The target is a Crp/Fnr family transcriptional regulator from Cyanobacteriota.

Target sequence: MNYLVDFSTLKLKILAQLHDQQLLIVSQRRNGLILYKPYHAEFVGPGAAVGGLLDLDCQQVLPVGDLCLLSPKSLEERQRAYALRMQWIRLIREITSRQAPLQRAQKILEQFEGFNFKADTIDQLPDEAFALLVGVLPHTIREVRNSLMA

Starting binder sequence: SYKEIAKEYVKAYKRGEITAVQAIDLIFVLYIKSGDEDLLDLLFEVYEDEGYEPVREKTDDGFDELKVRPKRR

Predicted complex (target, then binder):
């Protein structure tokens, strides 16, 4: 299977677009994008804005599902995408600001299961990605994932 | 303050020094960084000046959200 070669090229293209300050929109499909930043990660879900002046510090990306990025065609689309991005930011801030590490790990995994991706999509995401999203150790994520498999 | 900076972006937009898209993008960065919902008023002003019908609504979580209807005529 040559999917991994295409995936690496896709990641490099996306990172170049972000560093070029392009504003993009995650399509309304069951897809998303994880952004790795110096000390944390962010998730950008369906319909939300990514790039522009928001993500200049992004160091690497991880597509989730069959990622499709679109360009906004109007100020209406731009604003809707911005509003959705703020909703994702608020969701993560709520998880990280109020809950102990184990509870943060449980909540983020619960949220991702609720996004209704294909069954194996979430399972293939690395523990480190979730750990960076909610500020916990990868071990904490692994312990919760193992308990959910039982 | 982020609000005062955003006001200067609105002034620059109205003077024709930056585009509406530039003003919106700059103000939204300040809004995300601060969480200050008062910045939505400045975004509202830019959209209204561009001939859109912006609407401020509450989310289920009780936060303000700015929606913009398609531009009329």
């Amino acid at each position: 299977m040559n999917y991994l070669v295409d995936f690496s090229t896709l990641k490099l293209k996306i990172l170049a677009q972000l560093h070029d300050q392009q504003l993009l929109i995650v399509s309304q499909r069951r897809n998303g994008l994880i952004l790795y930043k110096p000390y944390h990660a962010e998730f950008v879900g369906p319909g939300a804005a990514v790039g522009g002046l928001l993500d200049l510090d992004c160091q690497q990306v991880l597509p989730v599902g069959d990622l499709c990025l679109l360009s906004p065609k109007s100020l209406e689309e731009r604003q809707r995408a911005y509003a959705l991005r703020m909703q994702w930011i608020r969701l993560i801030r709520e998880i990280t600001s109020r809950q102990a590490p184990l509870q943060r790990a449980q909540k983020i995994l619960e949220q991702f299961e609720g996004f209704n991706f294909k069954a194996d999509t979430i399972d293939q995401l690395p523990d480190e990605a979730f750990a960076l999203l909610v500020g916990v150790l990868p071990h904490t994520i692994r312990e919760v994932r193992n308990s959910l498999m039982a | 303050s982020y609000k005062e900076i955003a006001k200067e972006y609105v002034k620059a937009y109205k003077r024709g020094e930056i585009t509406a898209v530039q003003a919106i993008d700059l103000i939204f960065v300040l809004y995300i960084k601060s969480g200050d919902e008062d910045l939505l008023d400045l975004l509202f002003e830019v959209y209204e000046d561009e001939g859109y019908e912006p609407v401020r609504e509450k989310t289920d979580d009780g936060f303000d959200e700015l929606k913009v209807r398609p531009k009329r005529r």

All structures and binding outcomes here come from computed predictions, not measurements.

Q: Step 1 is I32->V. In the binder's second helix, I32 rests against target L54 and I89, and its backbone hydrogen-bonds to target R93. Is the edit affinity-enhancing, affinity-reducing or affinity-neutral?

A: Affinity-enhancing, by prediction, so V32 is carried forward. Valine keeps these contacts, while binder F28 reaches target L54 and binder V21 leaves target R78. The shorter hydrophobic side chain may let the helix settle closer.

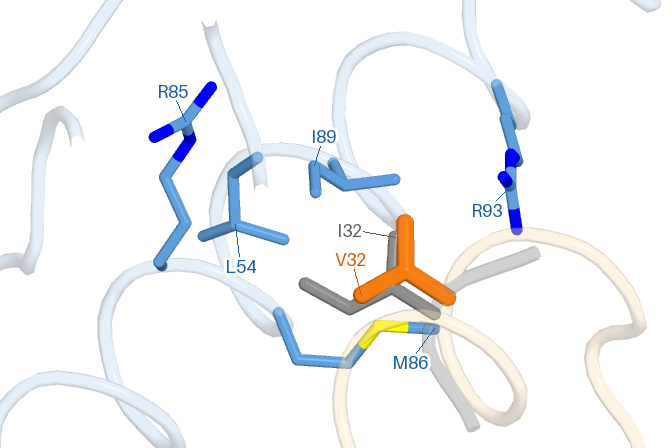
I32->V beside target L54, M86, I89 and R93, with the old side chain gray, the new one orange and target residues blue. Here and below, any dashes link polar atoms that lie close in one sampled model; some don't hold up in repeat predictions, and the text doesn't count them.

Q: Step 2 is Y47->T, in the binder's third helix. Y47 lies against target L75 and Q79 and hydrogen-bonds to Q79. Should I worry about binding?

A: Yes, it is predicted to be far worse than in the best design so far, and the edit is dropped. T47 makes no lasting target contact, and the binder shifts position. Threonine is probably too short to replace the ring and its hydroxyl.

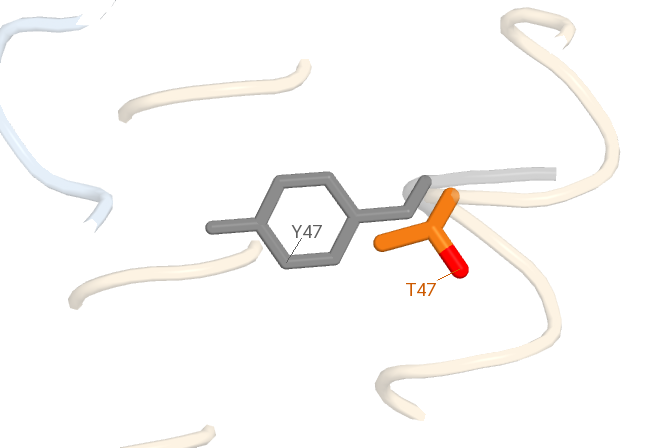
Y47->T, with the old binder overlaid on the new pose and no target residue near enough to draw.

Q: Step 3 is E57->I. E57, in the binder's first strand, has no consistent target contact. How does the edit rate for binding?

A: Neutral, most likely, by prediction, so E57 stays. Isoleucine finds no partner either, although binder V21 regains target R78. Trading charge for hydrophobicity presumably matters little away from the interface.

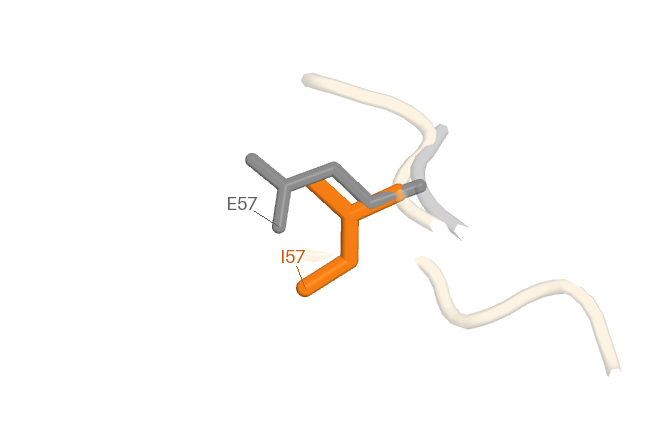
E57->I, with no target residue in drawing range.

Q: Step 4 is V32->N, replacing the valine that meets target L54, I89 and R93. Does the variant hold the target as well as the best design so far?

A: No, it is predicted to hold less well, and V32 stays. N32 touches target M86 instead, and binder E65 and L66 lose contacts too. A polar amide probably suits the hydrophobic L54 and I89 less than valine or isoleucine does.

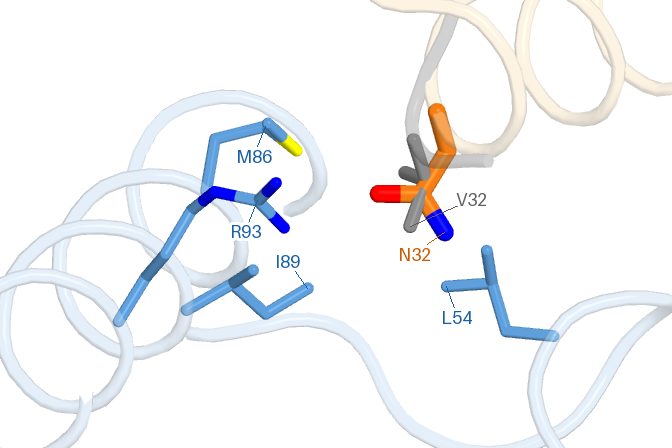
V32->N with target L54, M86, I89 and R93.

Q: Step 5 is F63->Y, in the binder's second strand, where F63 leans on target R90. Does it enhance affinity, reduce it or leave it unchanged?

A: Predicted affinity is about unchanged, so F63 stays. Tyrosine leans on R90 too. Either ring can lie along an arginine, and the added hydroxyl finds no target partner.

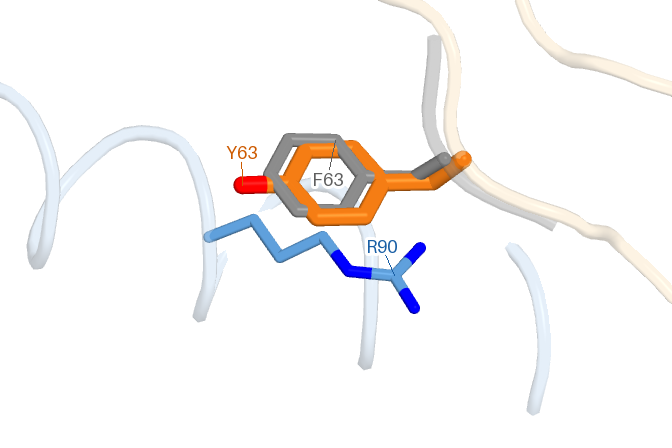
F63->Y next to target R90.

Q: Step 6 is L66->V, in the same strand. L66 meets target Q79 through both side-chain packing and a backbone hydrogen bond. Is there cause for concern?

A: Yes, binding is predicted to worsen, and the edit is discarded. The backbone bond survives, but the packing goes, and binder V32 loses target I89. Valine may lack the reach that this position needs.

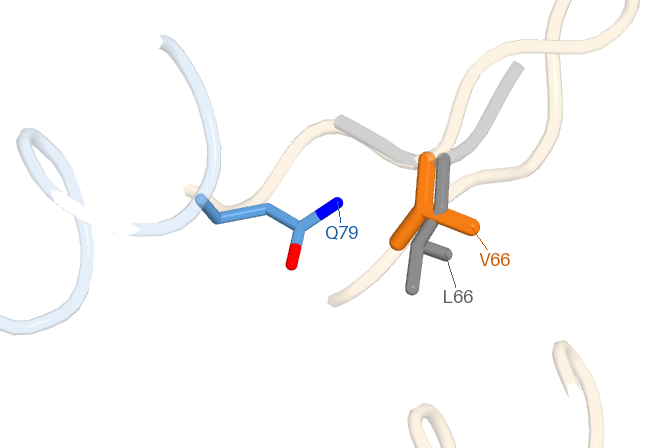
L66->V next to target Q79.

Q: Step 7 is E65->H. Binder E65, also in the second strand, touches target A83 and hydrogen-bonds to target Q87. How would you rate it?

A: Most likely neutral for predicted binding, so E65 stays. Histidine gives up both contacts and only grazes target R90. Other contacts rearrange, including a new salt bridge from binder E37 to R90, which may offset the loss.

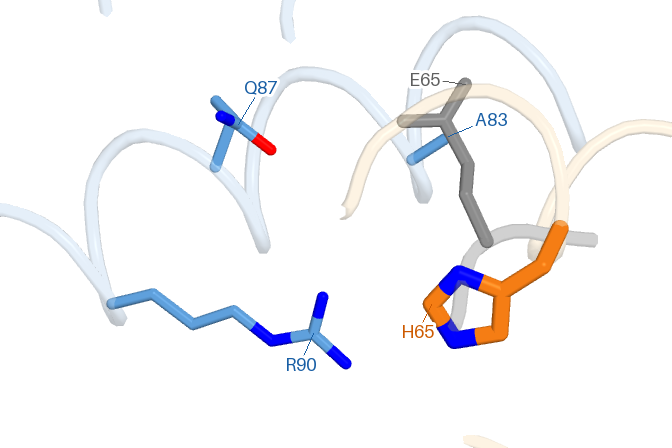
E65->H with target A83, Q87 and R90.

Q: Step 8 is Y31->E, in the binder's second helix. Y31 presses against target M86 and hydrogen-bonds to target R90. Does the variant hold on as well as before?

A: Yes, about as well in the prediction, and Y31 stays. E31 loses the hydrogen bond but still touches M86, now joined by binder F28 and V32. Covering this hydrophobic methionine may matter more than bonding to R90.

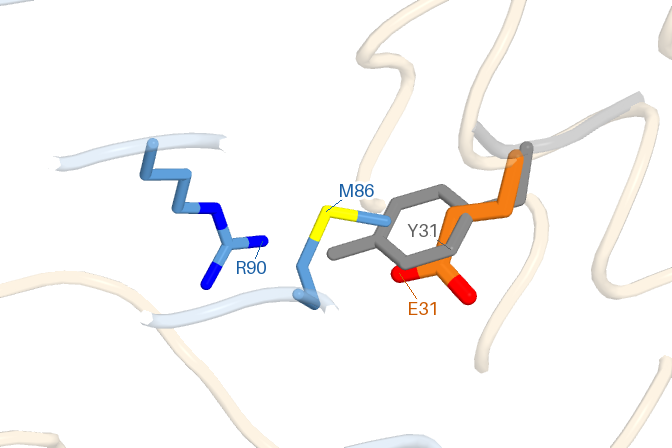
Y31->E with target M86 and R90.

Q: Step 9 is D64->E, at a position in the binder's second strand that only skims target R90. Is it affinity-enhancing, affinity-reducing or affinity-neutral?

A: Affinity-neutral, as modelled, so D64 stays. The longer acid still only skims R90. Binder L66 gains target A83 and M86 while binder E65 loses A83 and Q87, changes that may roughly cancel.

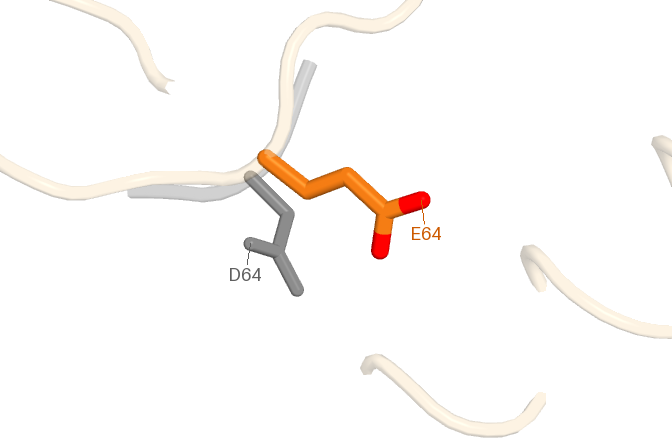
D64->E, with no target residue close enough to show.

Q: Step 10 is L26->V. In the binder's second helix, L26 sits against target L53. Should I worry about binding?

A: No, the prediction leaves it about the same, and L26 stays. Valine hardly reaches L53, but binder V29 picks up target L54, perhaps making up the difference.

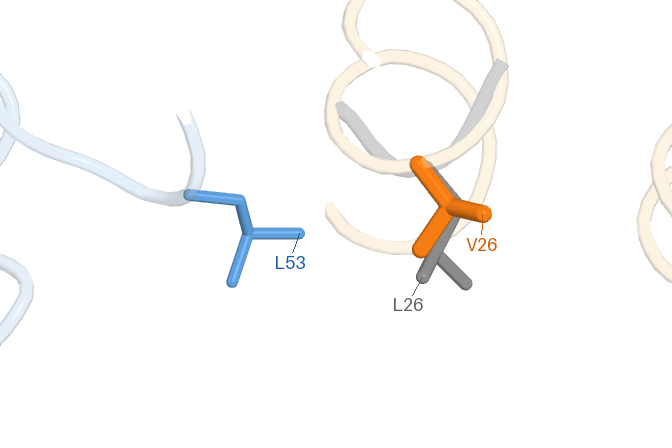
L26->V beside target L53.

Q: Step 11 is Y31->H, again at the binder tyrosine that contacts target M86 and R90. How does it rate for binding?

A: Harmful, most likely, by prediction, so it is dropped. H31 loses the R90 bond and only brushes M86. Glutamate lost that bond without penalty, so the poorer contact with M86 is the likelier cause.

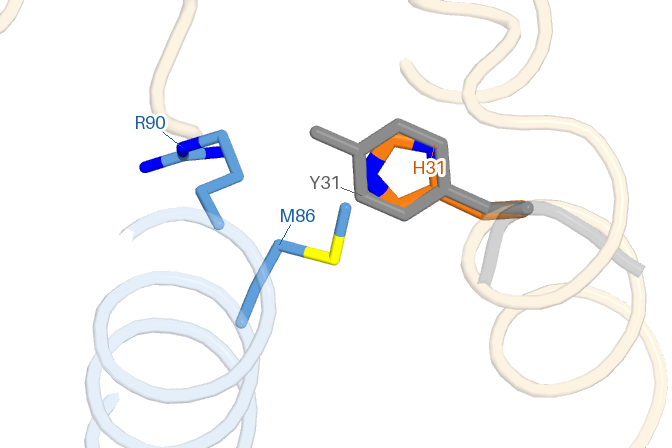
Y31->H with target M86 and R90.

Q: Step 12 is Y47->I, replacing the binder tyrosine that lies across target L75 and Q79. Does the variant hold on as well as the best design so far?

A: No, predicted binding is far weaker, and Y47 stays. The binder cannot be placed reliably on the target, so its contacts are unknown. Together with threonine, this suggests that a short branched side chain, polar or hydrophobic, cannot stand in for tyrosine.

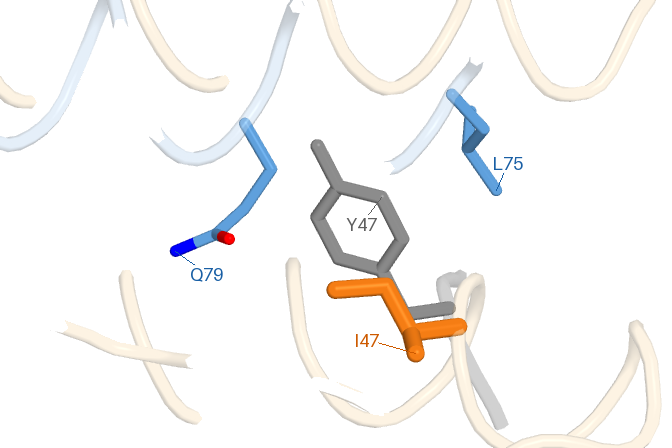
Y47->I with target L75 and Q79.

Q: Step 13 is E65->Q, at the binder glutamate that meets target A83 and Q87. Does affinity rise, fall or stay level?

A: It is predicted to stay about level, and E65 remains. Glutamine keeps the hydrogen bond to Q87 but lets go of A83. As with histidine, the negative charge appears dispensable.

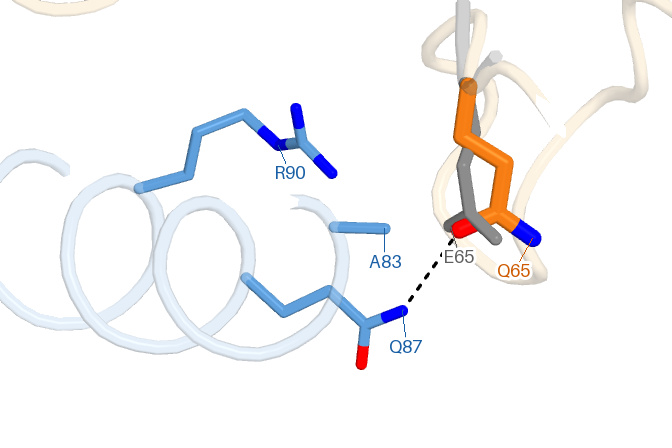
E65->Q with target A83, Q87 and R90.

Q: Step 14 is L26->G, at the binder leucine that touches target L53. Is there cause for concern?

A: No, predicted binding hardly moves, and L26 stays. G26 has little contact with L53, while binder V29 again gains target L54 and the backbone of binder D64 bonds to target R90. The leucine seems to contribute little that other contacts cannot replace.

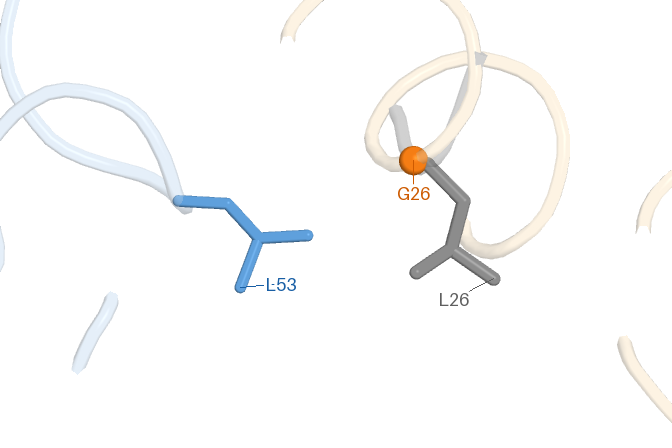
L26->G beside target L53.

Q: Step 15 is Y31->W, once more at the binder tyrosine that meets target M86 and R90. How would you rate it?

A: Beneficial, most likely, for predicted binding, and W31 joins V32 in the best design so far. Tryptophan gives up the R90 bond but covers target A83 as well as M86. Binder D25, F28 and V29 gain packing with target Y82, Q79 and L54 respectively, while F28 loses L54 and V32 loses I89 and R93. The broad ring probably suits this nonpolar patch of target helix.

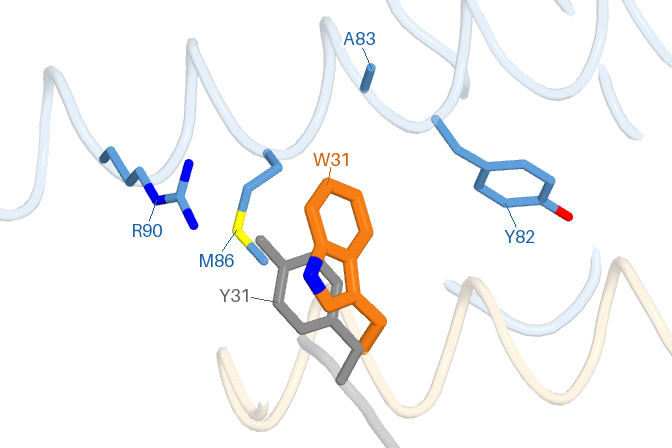
Y31->W with target Y82, A83, M86 and R90.

Q: Step 16 is E50->N. In the best design so far, E50 of the binder's third helix lies against target L75. Does the variant hold on as well?

A: No, it is expected to hold less well, so E50 stays. N50 scarcely reaches L75, and binder D25 loses its packing against target Y82. Glutamate's longer carbon stem probably covers the leucine better.

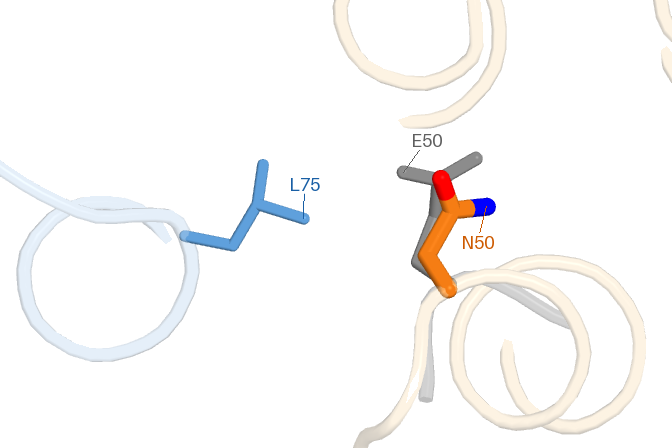
E50->N beside target L75.

Q: Step 17 is R69->K, in a binder loop, where R69 just brushes target E76. Is it affinity-enhancing, affinity-reducing or affinity-neutral?

A: Affinity-neutral, by prediction, so R69 stays. Lysine keeps the positive charge but makes no persistent contact, and the faint one it replaces presumably added little.

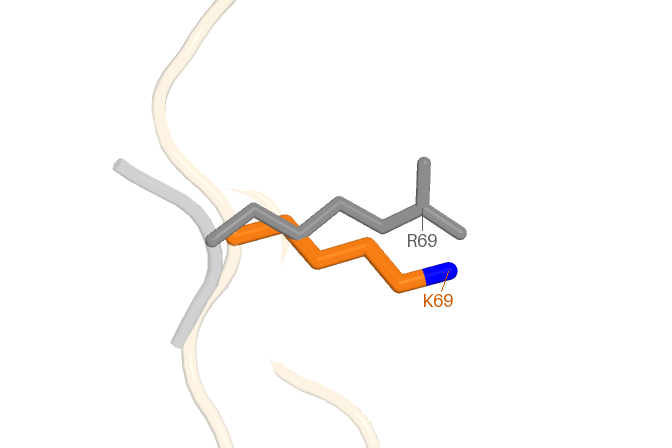
R69->K, with no target residue near enough to draw.

The best design overall carries Y31->W + I32->V. It is predicted to bind better than the start, with a confidently modelled interface.

Final binder sequence: SYKEIAKEYVKAYKRGEITAVQAIDLIFVLWVKSGDEDLLDLLFEVYEDEGYEPVREKTDDGFDELKVRPKRR

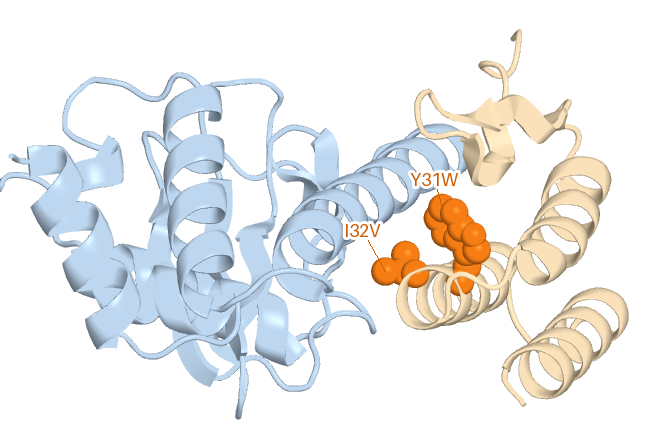
The whole final complex, with the target pale blue, the binder pale orange and the side chains that differ from the start as orange spheres.

The predictions favor a binder that covers the target's helical face from L75 to R90, along with the loop residues L53 and L54. Binder Y47 is the most sensitive position tested: in the final model it spans target L75 and Q79 and hydrogen-bonds to the L75 backbone. Beside it, the longer E50 is preferred to asparagine against L75. Binder position 31 does best with a large aromatic over target A83 and M86, position 32 with a small hydrophobic side chain against target L54, and position 66 with leucine near target Q79.

Binder D25 forms a salt bridge with target R78 and a hydrogen bond with Y82, and binder I24, F28, V29, Y52, V68 and P70 add packing, though none of these was edited. Positions 26, 57, 63, 64, 65 and 69 tolerate the substitutions tried, without predicted gain. The edits that the predictions disfavor are short branched residues at 47, histidine at 31, asparagine at 32 or 50, and valine at 66.